# Substitutions in a minibinder against a glutathione-dependent peroxiredoxin

A surface that mixes charged side chains with small, weakly polar ones poses a chemical problem: a binder must displace water from the nonpolar parts without leaving nearby charges unpaired. The site considered here, on a glutathione-dependent peroxiredoxin from Pseudomonadota, is such a surface. Its helices and an adjoining loop place acidic residues and an arginine among alanines, prolines, serines and a cysteine.

Target sequence: MSISKGDRLPDATLAGMGTDGPEAVDLGQRLKGRKVVIFAVPGAYTPTCHSAHVPSFIRTKADFDAKGVDEVICLSVNDPFVMQSWGEATGASAAGITMLGDPEAGFTKAIGMDFSAPPAGLIDRSRRYAMLVEDGAVTLLHAEENPGACEVSAGEALLAAI

Starting design, a helical minibinder of 83 residues: SREEELRLVEEFYDKQMEKFEYVLDNLISKEEYYKIVIEVRRDYSELYSEIENIRVLLRLEEKFAEIMEKFNDLDYDEHVANR

Computed backbone of the complex, before any changes:
Amino acid sequence: MSISKGDRLPDATLAGMGTDGPEAVDLGQRLKGRKVVIFAVPGAYTPTCHSAHVPSFIRTKADFDAKGVDEVICLSVNDPFVMQSWGEATGASAAGITMLGDPEAGFTKAIGMDFSAPPAGLIDRSRRYAMLVEDGAVTLLHAEENPGACEVSAGEALLAAI
Amino acid sequence: SREEELRLVEEFYDKQMEKFEYVLDNLISKEEYYKIVIEVRRDYSELYSEIENIRVLLRLEEKFAEIMEKFNDLDYDEHVANR
């Protein structure tokens, strides 16, 4: 069953990069009492993710902050080493976007946002979406039907719905 | 045909440039600009369903970045009402 507007996100352990290497990130604790944007991509460094989706959130980050968003998280089924490198390469980390991985696709599968495109080398990856999460509950969800499209899940589109 | 695809891409790009010229030539808010970006992304998504062309997307993203730079410029802010 796929996640929908109004649902609570399941508990999950995501992966980030700490000072001394990979660290576990308790998603439930991160979301408690906070207004958080999560946007997810099929893979770090892939063309649309790198050139359109992340930049759209970099450009709108300040406007999300002004609307009381406590954190903007970029999520991908990648390891935390890739996510750290990608956050540096795109400028997302410098803009204050948190780069997290879901390396086993556990959270991604639990919310029904997994997909595969084997000819492209993408297995158990995340569909492209953006969501607003308030105290752990999904209050907005914009998911792309076409995995190559970056339209409804872009920063500008999510921002306009807040 | 390839020739027809190239014509469609050129027509698409020209239409988007008209929207960007409107933004640059007029006093509009950042919020109104974001509505235009949403339109451009929708129009690109429709083109993409017929003609996959990542180079068009990259050119649009460069223009988005250019225009946001102008919003961050103090001179452009002076042209926007209610600042």

All structures are predicted, and every statement about binding is inferred from them rather than measured. Each variant is made from the working design, the best one up to that point, and compared with it. Substitutions are always in the binder.

## K30N, Y34P, R42P and L57F

In the starting binder, Lys30 and Arg42 form salt bridges with target Asp63 and Glu151, respectively, and Leu57 rests on target Ala52. Tyr34 lies against target Thr60, Glu156 and Leu159 and hydrogen-bonds to Asp63. Together, the substitutions likely make a much looser binder. No reliable binding arrangement emerges. Proline lacks the backbone NH that a helix needs, so placing it twice in helix 2 is a plausible cause.

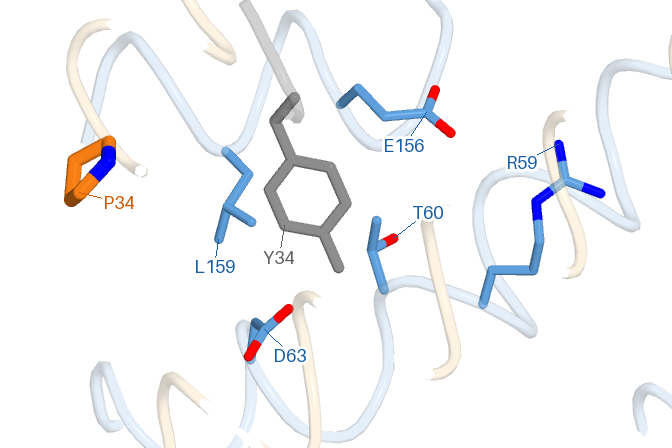
Y34P, overlaid on the earlier pose near target Arg59, Thr60, Asp63, Glu156 and Leu159, with the old side chain gray, the new one orange and target residues blue. Throughout, dashed lines are the polar contacts of just the one model drawn; the text goes by what most predictions agree on, which may be fewer bonds.

## K30H, R41L, Y48H and A65Q

Binder Arg41 contacts target Glu151 and Ala154 and pairs with Glu156, but lies near the like charge of Arg59. Lys30 pairs with target Asp63, Tyr48 meets target Asn146, and Ala65 grazes target Arg59. This combination is predicted to compromise affinity severely. The complex cannot be modelled with confidence. Loss of the salt bridges may contribute, although no substitution can be singled out.

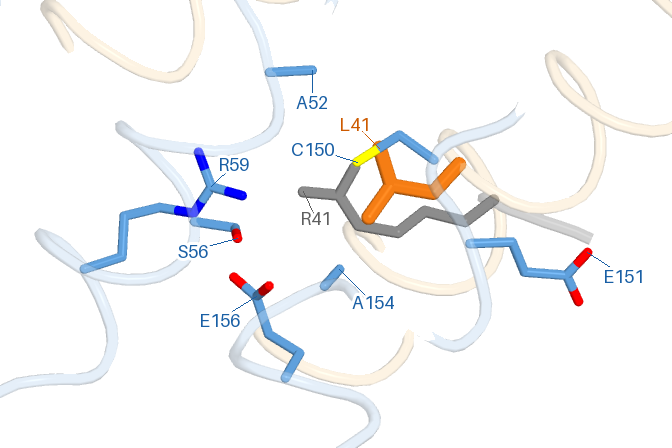
R41L with target Ala52, Ser56, Arg59, Cys150, Glu151, Ala154 and Glu156.

## S45E, E61H, F64Y and A65I

Binder Ser45 hydrogen-bonds to target Glu151, and Glu61 contacts target Ser51 and Ala52 while pairing with Arg59. Phe64 and Ala65 only brush that arginine. With these substitutions, predicted binding goes down sharply. The binder's placement becomes uncertain, perhaps because Glu45 brings a negative charge toward target Glu151 while His61 gives up a salt bridge.

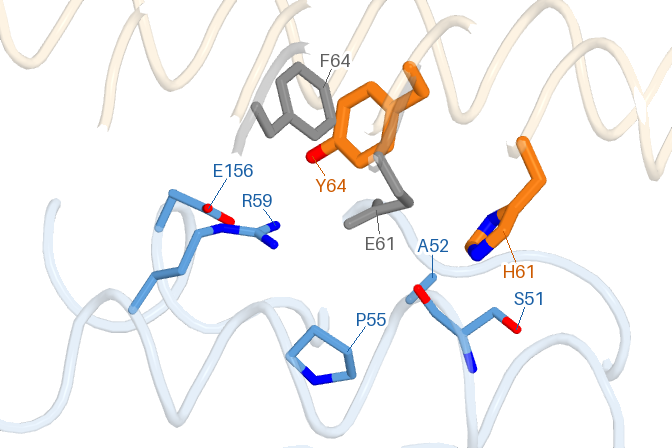
E61H and F64Y, overlaid on the earlier pose near target Ser51, Ala52, Pro55, Arg59 and Glu156.

## K30R, R42H, Y48S and F64Y

This variant replaces the binder's salt-bridging Lys30 and Arg42, along with Tyr48, which meets target Asn146, and Phe64, which hardly reaches target Arg59. The change is computed to be affinity-reducing. In a shifted pose, Arg30 still pairs with target Asp63, His42 and Ser48 hydrogen-bond to target Glu151 and Asn146, respectively, and Tyr64 meets target Thr48 and Ala52. The new contacts may not repay the lost salt bridge at position 42 and the separation of binder Tyr34 from target Thr60 and Leu159.

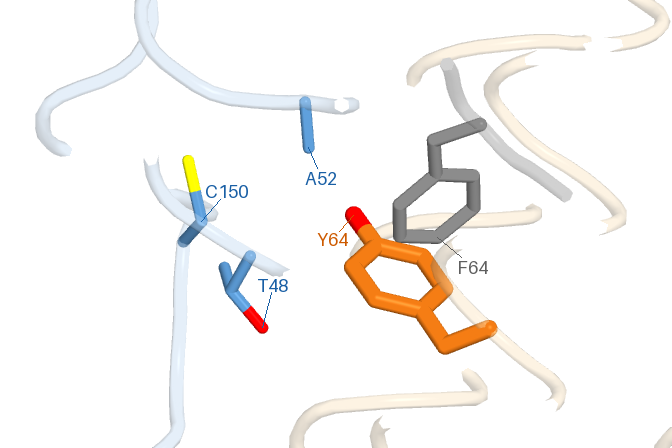
F64Y near target Thr48, Ala52 and Cys150, with the old binder overlaid on the new pose.

## E62Y

Glu62, in binder helix 3, has no persistent contact with the target. E62Y likely makes the binder much looser than the working design, which is still the starting sequence. The variant has no dependable pose, and the contacts do not explain the loss.

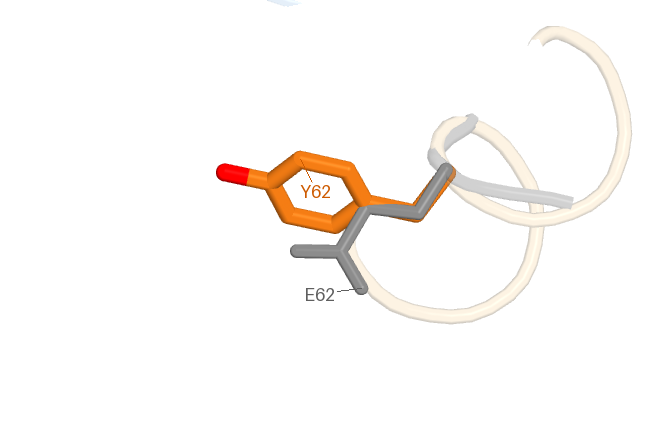
E62Y, overlaid on the earlier pose, with no target residue close enough to draw.

## R41F

Arg41, in binder helix 2, touches target Glu151 and Ala154 and has mixed electrostatic surroundings: a salt bridge with target Glu156 and a like charge at Arg59. R41F is predicted to boost affinity greatly, and this variant becomes the working design.

Phe41 settles against target Ala52, Ser56, Cys150 and Ala154. The pose shifts, giving binder Tyr34 a hydrogen bond to the backbone of target Arg59, and binder Tyr44 one to target Thr48. The small target side chains probably leave room to bury a flat, nonpolar ring. That burial, with relief of the repulsion, appears to outweigh the lost salt bridge.

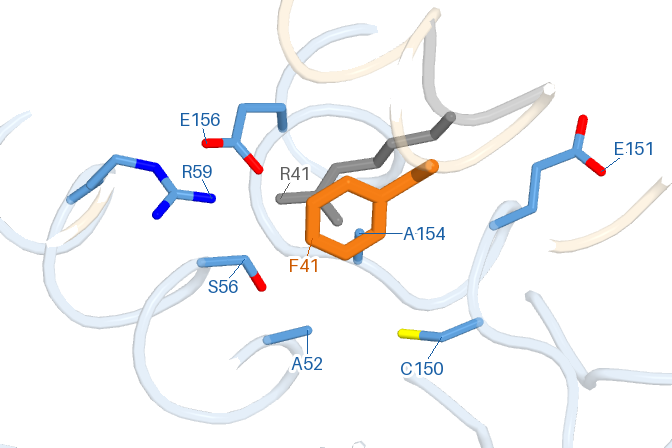
R41F among target Ala52, Ser56, Arg59, Cys150, Glu151, Ala154 and Glu156.

## Y34A, F41G, Y44F and S45E

Binder Tyr34 spans the target surface around Asp63 and Leu159, and Phe41 covers the patch around Ala52 and Cys150. Tyr44 hydrogen-bonds to target Thr48 and the Gly148 backbone, and Ser45 to the backbone of target Cys150. Here, modelled binding goes down steeply. Ala34 and Gly41 scarcely reach the target, Phe44 meets target Ala149 without the hydrogen bonds, and Glu45 approaches the like charge of target Glu151. Removing the rings at 34 and 41 probably costs substantial packing, though the effects cannot be separated.

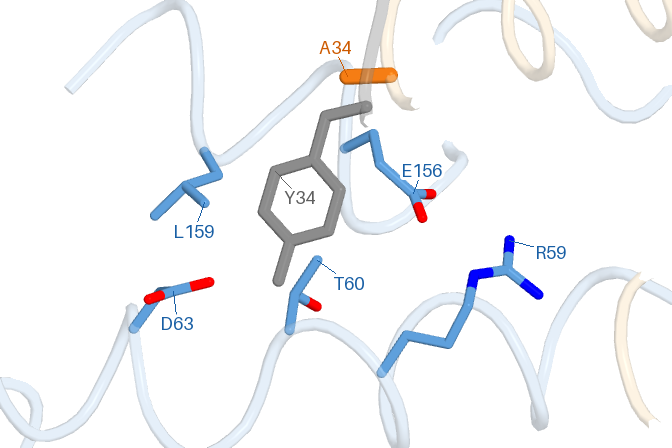
Y34A with target Arg59, Thr60, Asp63, Glu156 and Leu159.

## K30N

In the working design, Lys30 makes only marginal contact with target Asp63. K30N is predicted to be an affinity-reducing change. Asn30 is similarly peripheral, and binder Glu69 gains contact with target Ser51, so direct contacts offer little explanation. Lysine may supply a longer-range attraction to the aspartate that a neutral amide cannot.

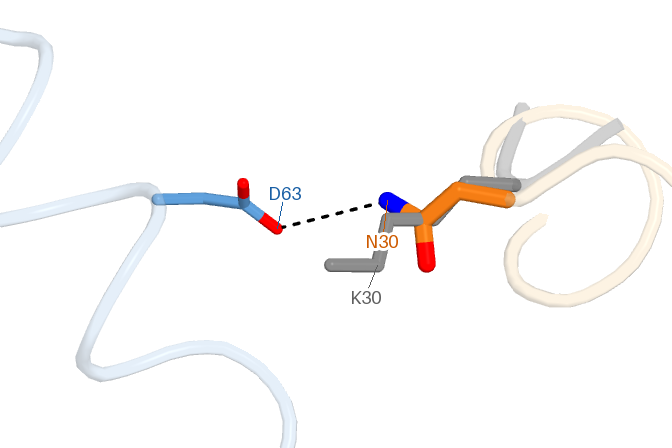
K30N beside target Asp63.

## F64Y

Binder Phe64 now rests on target Ala52. F64Y likely makes a much looser binder than the working design. Tyr64 keeps that contact, but binder Phe41 parts from target Ala52 and Cys150, and Ser45 from target Ala149. The added hydroxyl seems poorly accommodated, disturbing the packing of neighbouring side chains.

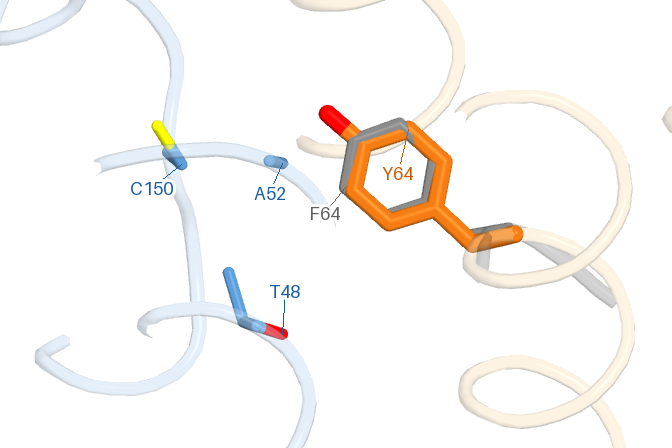
F64Y with target Thr48, Ala52 and Cys150.

## I38M, F41Y, S45N and E78N

Binder Ile38 touches target Glu156, Phe41 occupies its patch of small residues, and Ser45 meets target Ala149 and the Cys150 backbone. Glu78, in helix 4, has no stable target partner. The substitutions are expected to leave affinity about the same and are not carried forward. Tyr41 leaves target Ala52, Ser56 and Cys150 and hydrogen-bonds to Arg59 and Glu156. Met38 reaches target Ala157, and Asn45 hydrogen-bonds to target Glu151. These gains may roughly balance the lost packing.

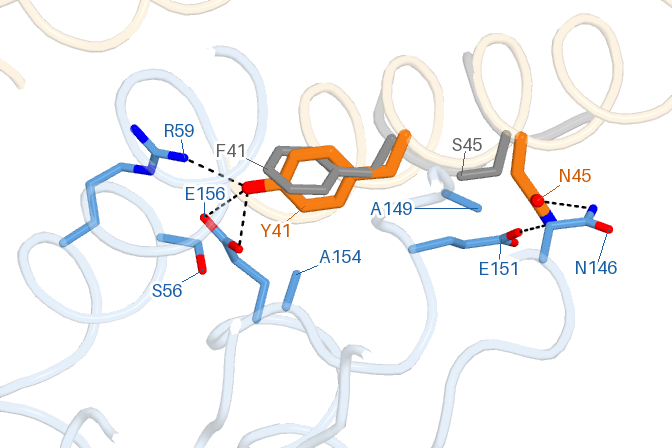
F41Y and S45N with target Ser56, Arg59, Asn146, Ala149, Glu151, Ala154 and Glu156.

## E21L, V37I, E62Y and E69D

Binder Val37 contacts target Glu156, Glu69 skims target Ser51, and neither Glu21 nor Glu62 engages the target consistently. With this set, predicted binding goes up, and all four substitutions enter the working design.

Ile37 reaches target Arg59 as well as Glu156, Tyr62 lies against target Pro47, and Asp69 hydrogen-bonds to target Ser51. Leu21, in helix 1, stays outside the interface. Broader packing plausibly helps, since aromatic rings sit well against proline, but no substitution earns the credit alone. The contrast with E62Y in the starting design suggests that its effect depends on the pose or the accompanying substitutions.

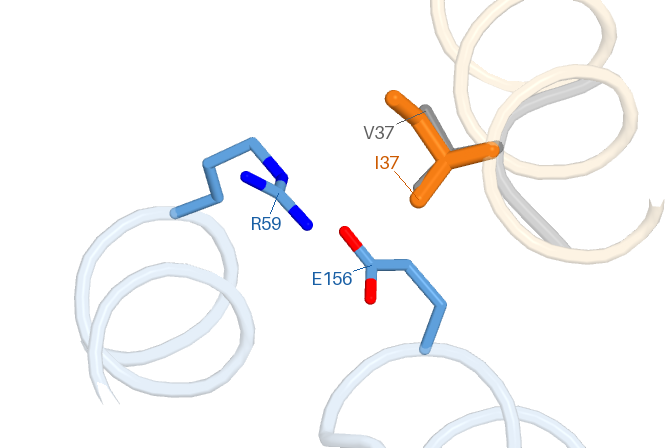
V37I with target Arg59 and Glu156.

## L6E, I37L, D69K and D73N

Binder Ile37 contacts target Arg59 and Glu156, and Asp69 hydrogen-bonds to target Ser51, whereas Leu6 and Asp73 lack lasting target contacts. The change is computed to be roughly affinity-neutral and is not retained. Leu37 keeps the same partners, Lys69 loses the hydrogen bond, and Glu6 and Asn73 remain uninvolved. Position 37 seems to accept either isomer, and the bond to target Ser51 appears dispensable in this combination.

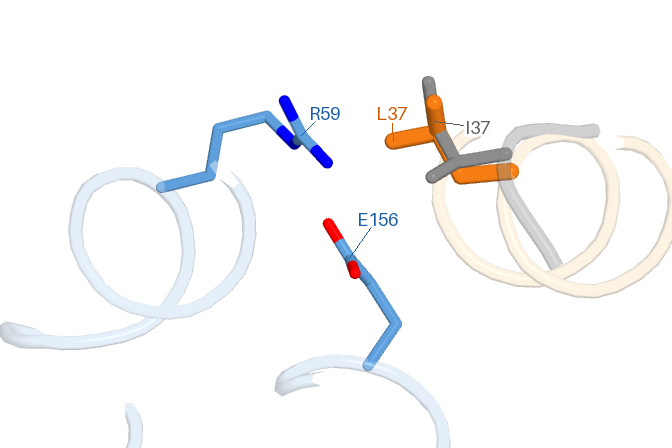
I37L with target Arg59 and Glu156.

## I38M, F41S, Y44F and Y48F

Along binder helix 2, Ile38 meets target Glu156, Phe41 covers the patch around target Ala52, Tyr44 hydrogen-bonds to target Thr48 and Gly148, and Tyr48 lies on target Asn146 and Gly148. These substitutions likely make the binder looser. Ser41 and Phe44 make only glancing contacts, while Phe48 preserves its packing and Met38 adds target Ala157. Serine is probably too small to replace the ring at 41, and the lost hydrogen bonds may contribute.

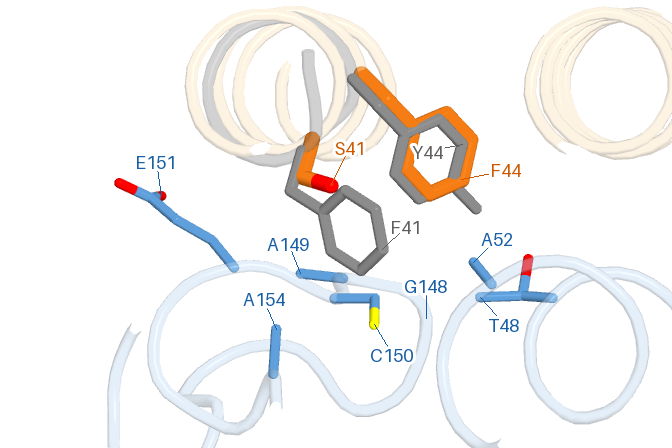
F41S and Y44F with target Thr48, Ala52, Gly148, Ala149, Cys150, Glu151 and Ala154.

## Y34F, F41Y, R42K and F64W

Binder Tyr34 hydrogen-bonds to target Asp63 and the Arg59 backbone, and Arg42 pairs with target Glu151. Phe41 and Phe64 both touch target Ala52, the latter also reaching Thr48. This set is predicted to compromise affinity. Phe34 loses its hydrogen bonds, and Lys42 contacts target Glu151 without a salt bridge. Tyr41 keeps the ring's packing and hydrogen-bonds to target Arg59 and the Ala52 backbone, while Trp64 bonds to target Thr48. The new polar contacts apparently fail to compensate for those removed.

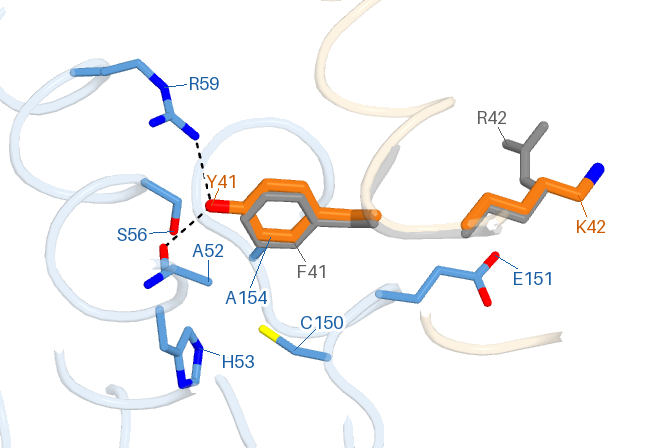
F41Y and R42K with target Ala52, His53, Ser56, Arg59, Cys150, Glu151 and Ala154.

## I38M, Y44F, Y48F and D69E

Binder Ile38 contacts target Glu156, Tyr44 bonds to target Thr48 and Gly148, Tyr48 rests on the target loop, and Asp69 bonds to target Ser51. In this variant, predicted binding stays about level, and the working design is kept. Phe44 again loses its hydrogen bonds, Phe48 and Glu69 retain their partners, and Met38 adds target Glu151 and Ala154. Because I38M, Y44F and Y48F also accompany F41S above, the comparison points to F41S as the likely source of that loss, although D69E differs too.

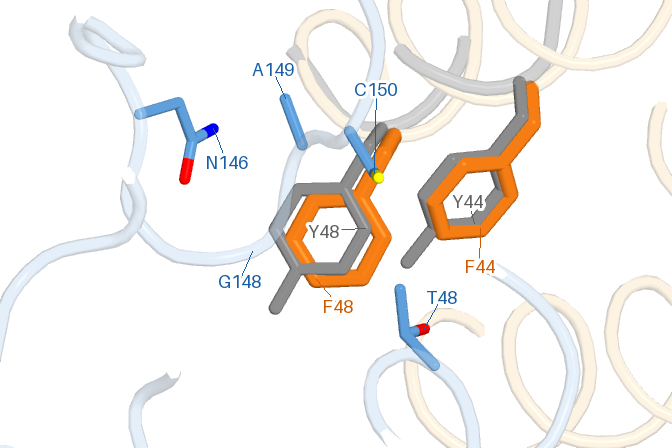
Y44F and Y48F with target Thr48, Asn146, Gly148, Ala149 and Cys150.

## The final design and the target's preferences

The best design overall carries E21L, V37I, R41F, E62Y and E69D. Its interface is modelled confidently, and it is predicted to bind far more tightly than the starting design.

Final sequence: SREEELRLVEEFYDKQMEKFLYVLDNLISKEEYYKIIIEVFRDYSELYSEIENIRVLLRLEYKFAEIMDKFNDLDYDEHVANR

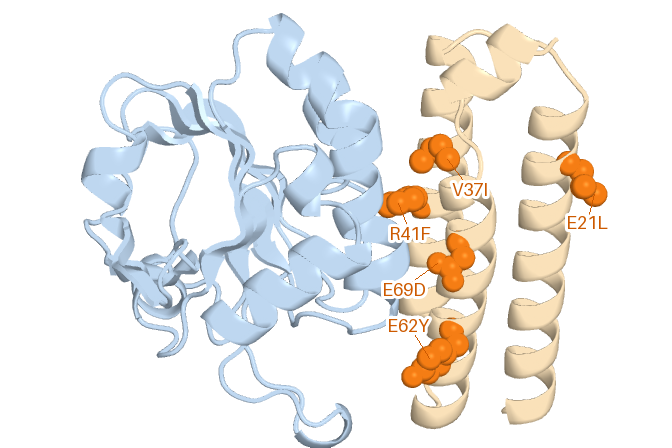
The final complex, with the target pale blue, the binder pale orange and side chains that differ from the start as orange spheres.

The predictions favor an interface built on binder helix 2, with an aromatic ring at position 41 against target Ala52, Ser56, Cys150 and Ala154. Phenylalanine has the clearest support, and tyrosine is tolerated in one combination. Around it, the favored design has Tyr34 for both packing and hydrogen bonding, aliphatic residues at 37 and 38 against target Glu156, and the positive Lys30 and Arg42 opposite target Asp63 and Glu151. Rings at 44 and 48 and a neutral polar residue at 45 meet the target loop, with the ring hydroxyls apparently optional.

On binder helix 3, the predictions favor keeping Phe64 against target Thr48 and Ala52. Glu61 hydrogen-bonds to target Thr48, Tyr62 covers target Pro47, and Asp69 bonds to target Ser51, although their separate contributions in this pose are unresolved.

The predictions argue against tyrosine at 64 and asparagine at 30, each unfavorable alone. Less directly, combined substitutions argue against very small residues at 34 or 41, a negative charge at 45 beside target Glu151, and proline within helix 2.